# A nanobody against a Lactobacillales acetyltransferase

The starting design is a nanobody that sits against an acetyltransferase from Lactobacillales, using its three CDR loops and part of its framework.

Starting nanobody: EVQLVESGGGVVQPGGSLRLSCAASGFTISSYAMYWYRQAAGIERELIASILSGGSTNYVDSVKGRFTISRDNSENTMYLQMNSLRAEDTGLYYCTAFTFSRYGRRPPDVKQYWGQGTLVTVSS

Target: MTAIAGYKRLNSVDASDKEALDEAIRNLFGKVGKEPFVTPIFNCDSGANIGVGNNFLANYNVTILDMAKVTMGNDVLIGPNTMISTLNHPITPKGRHDHLGIAHP

In silico complex, binder last:
Amino acid sequence: MTAIAGYKRLNSVDASDKEALDEAIRNLFGKVGKEPFVTPIFNCDSGANIGVGNNFLANYNVTILDMAKVTMGNDVLIGPNTMISTLNHPITPKGRHDHLGIAHP
Amino acid sequence: EVQLVESGGGVVQPGGSLRLSCAASGFTISSYAMYWYRQAAGIERELIASILSGGSTNYVDSVKGRFTISRDNSENTMYLQMNSLRAEDTGLYYCTAFTFSRYGRRPPDVKQYWGQGTLVTVSS
């Protein structure tokens, strides 16, 4: 499944159907713990490089640019309008960007 | 009881305009993200526009520049202004909202609510 196909499906799932939401996240992310939740609109480069632990929650409008591996532990809550980008080359976020952290393999 | 009721759909010629409304009760729309989806017959529903609690908007490419999402907090109503309508815009249009109870708690109690849909038909 391509990343675009994966997050388009994820963004269209009825989130009240917890099984459908869980399946959509697991089909997109590389590793997922129990009880994930992702709020639209979600975007990513790959999905396969994203690993999260239990109780992962992404709030509105989260983007994970997972050109390199992004690993998060349990109980991570990502706030709205957050962009996480991997720095496998020197791209420095401007002071007006909503970047939160850097994951590196 | 949370309720979302869409209205404003109808039959319109290509190039025409419609404004859809999504009247909300049981919650305050300014506190939550709200979304418009559409569904053509026999196809999975498609997210087309969003407005976040802070007012930021996003659109899919196929409607960008033609559709505008907005809300009126005093009427607790979200709108979708649709201009330059095309045949491919035909479908059932739904509004939806996510509510979070007890922000910051783990796990948060998140629920998604849908309206019944309003039909838009673009034909000559």

Numbering is sequential along each chain, not by an antibody scheme, and residues are the binder's unless marked as the target's. A33 and L52 rest on target Y60, while CDR3 reaches from target L77 across target F37 to target A15. Y35, Y37, R45, Q112 and W114 supply hydrogen bonds.

All structures and binding effects here are computed, not measured, and reflect how a structure predictor judges the interface. Each variant is made from, and compared with, the incumbent, the best design so far.

## CDR1 and target Y60

Q: What does A33S do in CDR1?

A: Predicted affinity falls. Alanine's methyl group lies against target Y60, whereas the serine variant cannot be placed reliably. A hydroxyl may suit that spot less well, but no new contacts are available to confirm it.

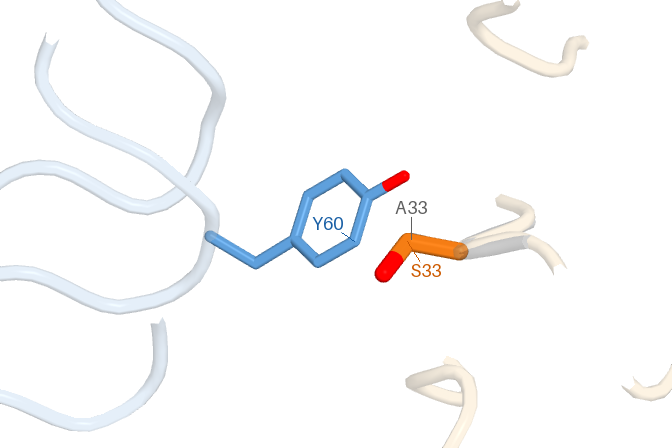
A33S beside target Y60, laid onto the incumbent's pose, with the old side chain gray, the new one orange and target residues blue. Throughout, dashed lines are the polar contacts of just the one model drawn; some don't hold up in repeat predictions, and the text doesn't count them.

Q: How does the neighbouring edit Y32F fare?

A: Predicted affinity holds level. Neither ring keeps a lasting contact with the target, so the hydroxyl appears dispensable.

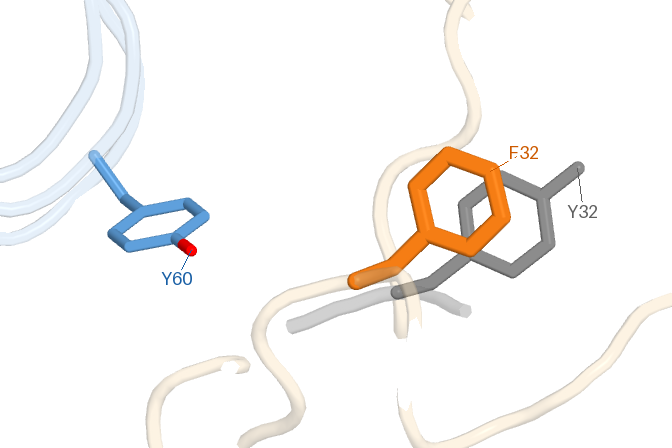
Y32F with target Y60.

## CDR3 along target N59, L57 and L77

Q: What follows from F100I in CDR3?

A: There is little change in predicted affinity. Phenylalanine leans on target N59, which the smaller isoleucine only grazes. A hydrophobic side chain without a ring seems adequate here.

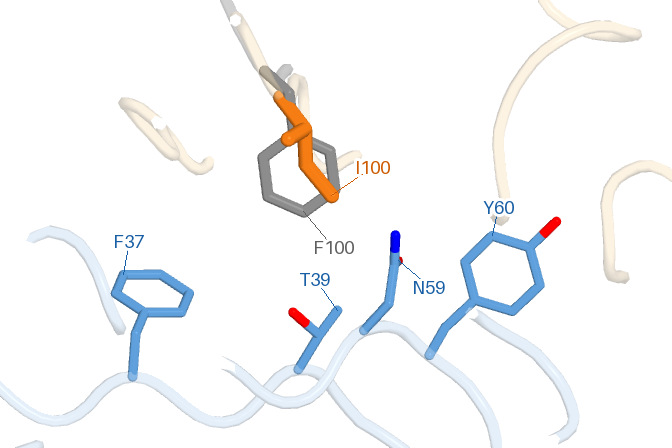
F100I with target F37, T39, N59 and Y60.

Q: R106K exchanges one positive CDR3 side chain for another. With what result?

A: Predicted affinity stays about the same. Arginine lies against target L77 and lysine finds no stable partner, suggesting that this contact contributes little.

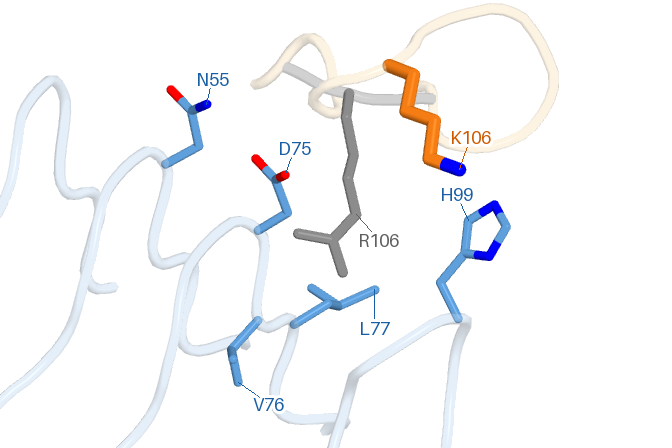
R106K with target N55, D75 and L77.

Q: What about P108W, further along the loop?

A: The edit leaves predicted affinity essentially unchanged. Proline's contact with target L57 disappears, and tryptophan, for all its surface, settles on nothing.

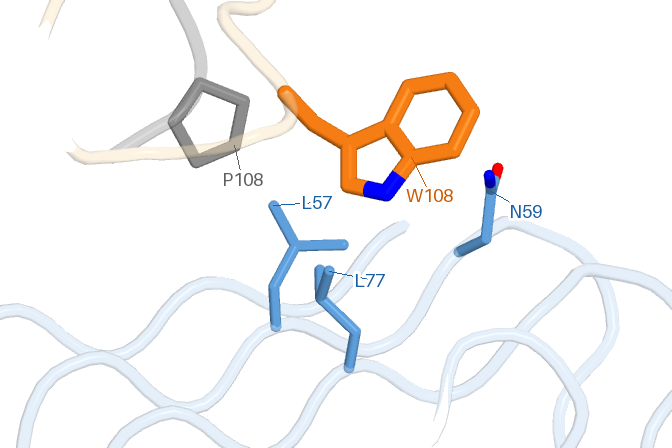
P108W with target L57, N59 and L77.

## Across the three loops

Q: How does A33D+T57I, in CDR1 and CDR2, compare?

A: Predicted affinity is about level. D33 gives up alanine's contact with target Y60, and position 57 stays unengaged. Elsewhere, L47 gains target P40, and V110 replaces F98 against target A15. These shifts may offset the loss, though neither edit is tested alone.

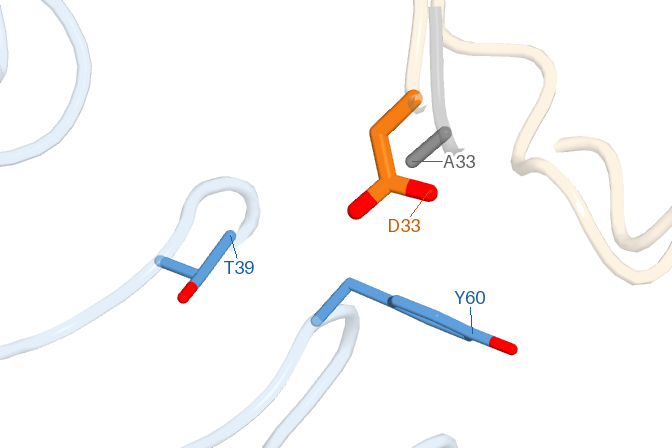
A33D with target T39 and Y60.

Q: What happens with R106K+Q112N, both in CDR3?

A: This pair lowers predicted affinity. R106 touches target L77, while Q112 rests on target A15 and hydrogen-bonds with target A15 and S16. The variant has no dependable pose. Since R106K alone is neutral, suspicion falls on Q112N or the combination; the shorter asparagine may not reach target A15.

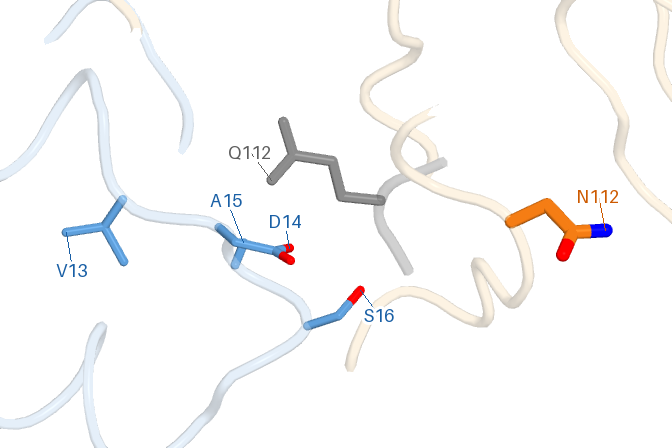
Q112N laid onto the incumbent's pose, with target D14, A15 and S16.

Q: And F100R+Y103K, in the same loop?

A: Predicted affinity falls. Beforehand, F100 meets target N59 and Y103 has no regular partner; afterwards, the binding arrangement is uncertain. Trading two aromatic rings for positive charges may unsettle the loop, but the blame cannot be divided.

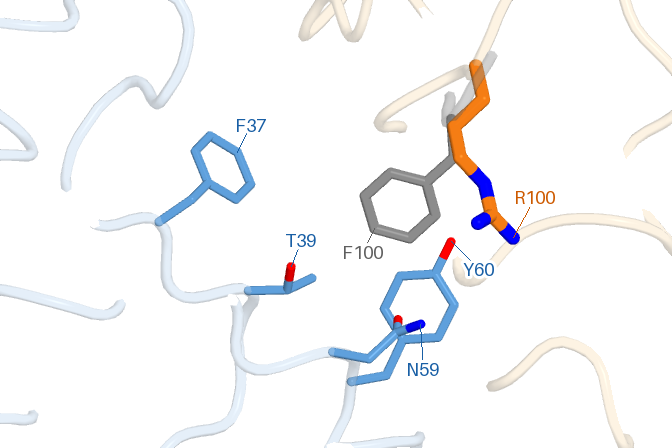
F100R laid onto the incumbent's pose, with target F37, T39, N59 and Y60.

Q: What does S50F+K111E, spanning CDR2 and CDR3, do?

A: The result is a fall in predicted affinity. S50 only brushes target I41, as K111 does target S16, yet the variant cannot be docked with confidence. Added bulk or reversed charge could be responsible.

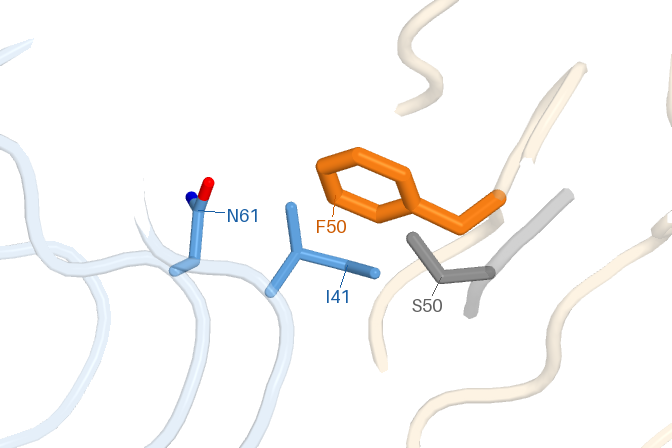
S50F with target I41 and N61.

Q: How does the CDR3 edit R106S fare?

A: Predicted affinity hardly moves. The contact with target L77 gives way to a glancing one with target D75. As with lysine, the arginine seems replaceable. The starting design is still the incumbent.

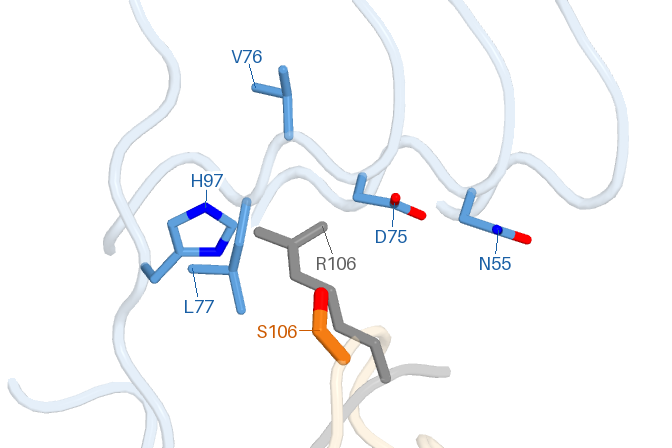
R106S with target N55, D75 and L77.

## The base of CDR3 and target A15

Q: What is the effect of Q112F, near the end of CDR3?

A: Predicted affinity rises sharply, and this variant becomes the incumbent. Glutamine's hydrogen bonds with target A15 and S16 go, and phenylalanine lies against target D14 and A15. L47 gains target N11 and P40, S50 settles against target I41, and F98 leaves target P40. A broad ring probably covers this target loop better than a flexible amide, whose hydrogen bonds must compete with water.

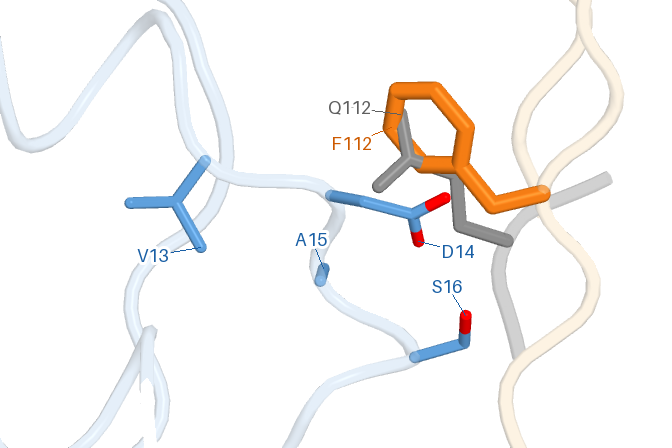
Q112F with target V13, D14, A15 and S16.

Q: With F112 in place, what does nearby V110E do?

A: It brings a steep fall in predicted affinity. Valine nestles among target A15, S16 and F37, while the glutamate variant has no trustworthy pose. Burying a charge against a methyl group and an aromatic ring is likely costly.

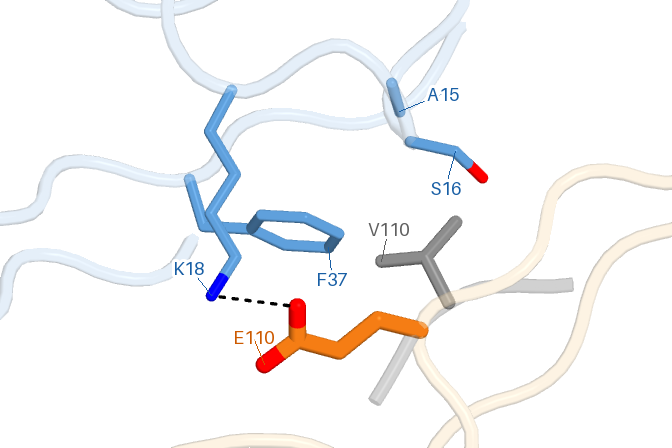
V110E with target A15, S16, K18 and F37.

Q: How does T57I+F98L, in CDR2 and CDR3, compare?

A: Predicted affinity rises, and both edits join the incumbent. F98 touches target A15, F37, T39 and Y60; leucine keeps the last two and adds a hydrogen bond from its backbone to target Y60. R45 loses its backbone hydrogen bond to target S12, and position 57 remains without a partner. The smaller leucine may let the main chain approach target Y60, but an indirect contribution from I57 cannot be excluded.

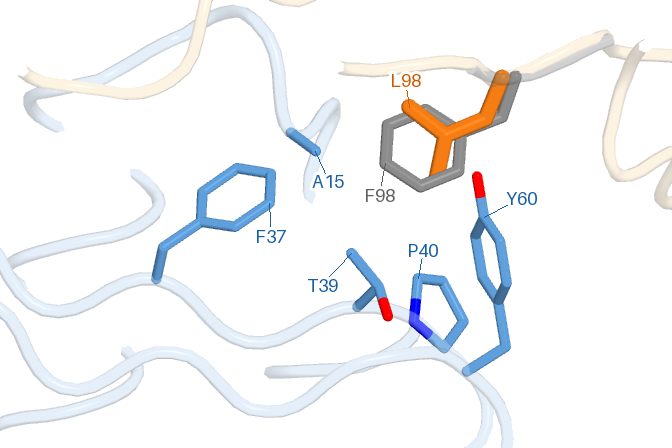
F98L with target A15, F37, T39 and Y60.

## Around target Y60 and D75

Q: Back in CDR1, what comes of A33N?

A: Predicted affinity falls a long way. Alanine sits against target Y60, and with asparagine no convincing pose emerges. No polar replacement improves on alanine, but polarity alone is an incomplete explanation, since A33D+T57I is tolerated in the starting design.

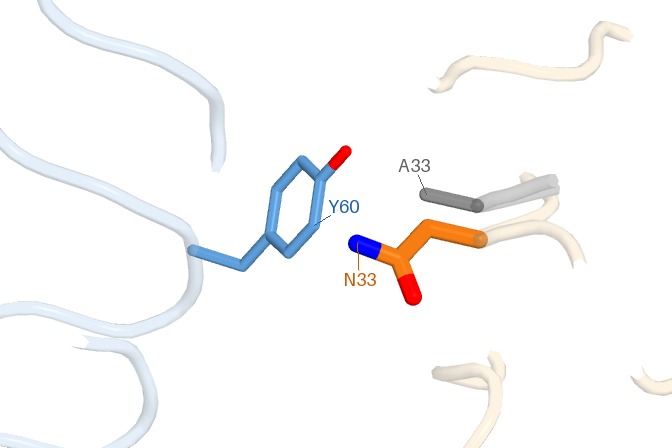
A33N with target Y60.

Q: What does S53P do in CDR2?

A: Predicted affinity rises, so the edit is carried forward. Serine has no lasting contact, whereas proline meets target Y60, joining A33, L52 and L98. Proline rings often pair well with aromatic faces, and this one may also stiffen the loop.

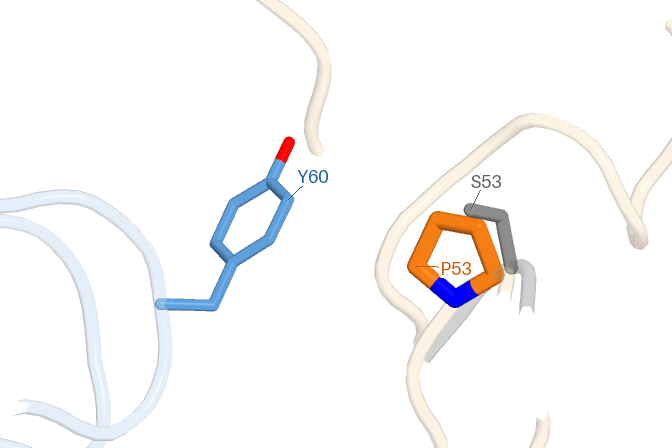
S53P with target Y60.

Q: What follows from R105H in CDR3?

A: Predicted affinity is much the same, and the incumbent stays. Its R105 forms a salt bridge with target D75, while histidine holds no contact. The bridge seems to add little, perhaps because water solvates both charges well.

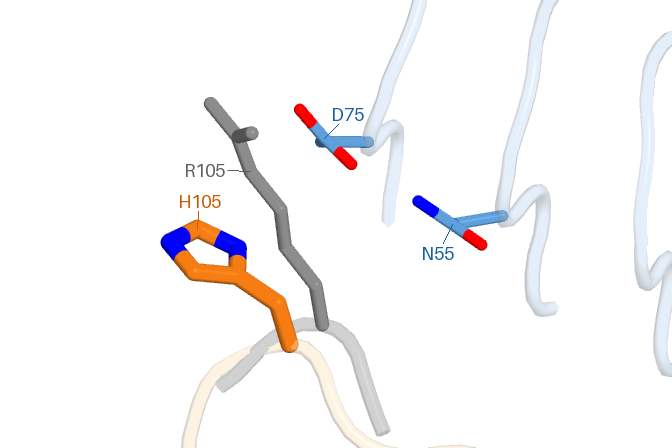
R105H with target N55 and D75.

Q: How does L52M+R105P, in CDR2 and CDR3, fare?

A: Predicted affinity falls heavily. M52 still touches target Y60, but P105 loses the bridge to target D75. L98's backbone bond to target Y60 and R102's contact with target L57 also vanish. New hydrogen bonds from R45 to target S12 and N58 to target N61, and R106's contact with target N55, do not compensate. Because R105H loses the bridge harmlessly, proline may instead be distorting CDR3, though methionine could share the blame.

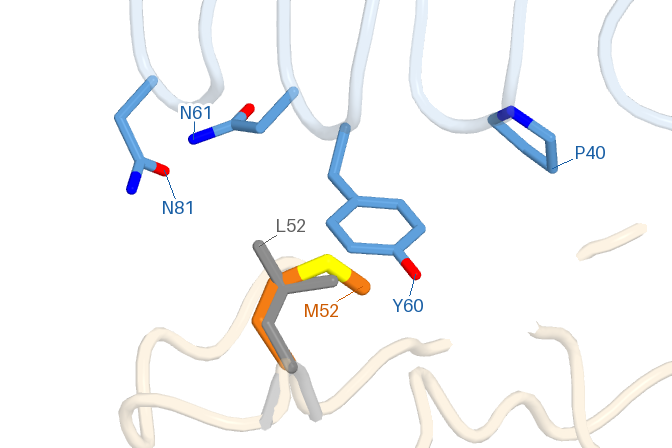
L52M with target P40, Y60, N61 and N81.

## The whole interface

The best design is S53P+T57I+F98L+Q112F. Its interface is modelled with confidence, and its predicted affinity is far above that of the start.

Final nanobody: EVQLVESGGGVVQPGGSLRLSCAASGFTISSYAMYWYRQAAGIERELIASILPGGSINYVDSVKGRFTISRDNSENTMYLQMNSLRAEDTGLYYCTALTFSRYGRRPPDVKFYWGQGTLVTVSS

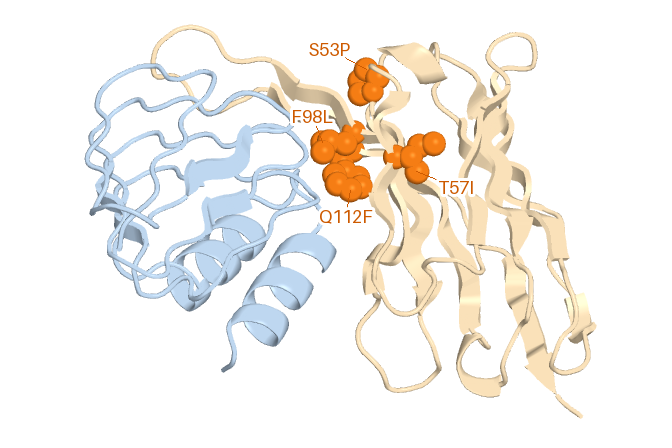
The final complex, with the target pale blue, the binder pale orange and side chains that differ from the start as orange spheres.

The predictions favor close, nonpolar packing at two sites. At target D14 to S16, they prefer aromatic F112 beside compact, hydrophobic V110, which also reaches target F37. Around target Y60, they favor small A33, the ring of P53 and the aliphatic L52 and L98, the last tested only together with I57. F100 lies between these sites, against target F37, T39 and Y60. Y35, Y37, L47 and W114 also hold the target, and E44 pairs with target R9, though none of them is varied.

Positions 32, 106 and 108 tolerate the single edits tried, and position 105 accepts histidine. The predictions argue against glutamate at 110, serine or asparagine at 33, and probably asparagine at 112. They also disfavor F100R+Y103K, S50F+K111E and L52M+R105P, but only as pairs.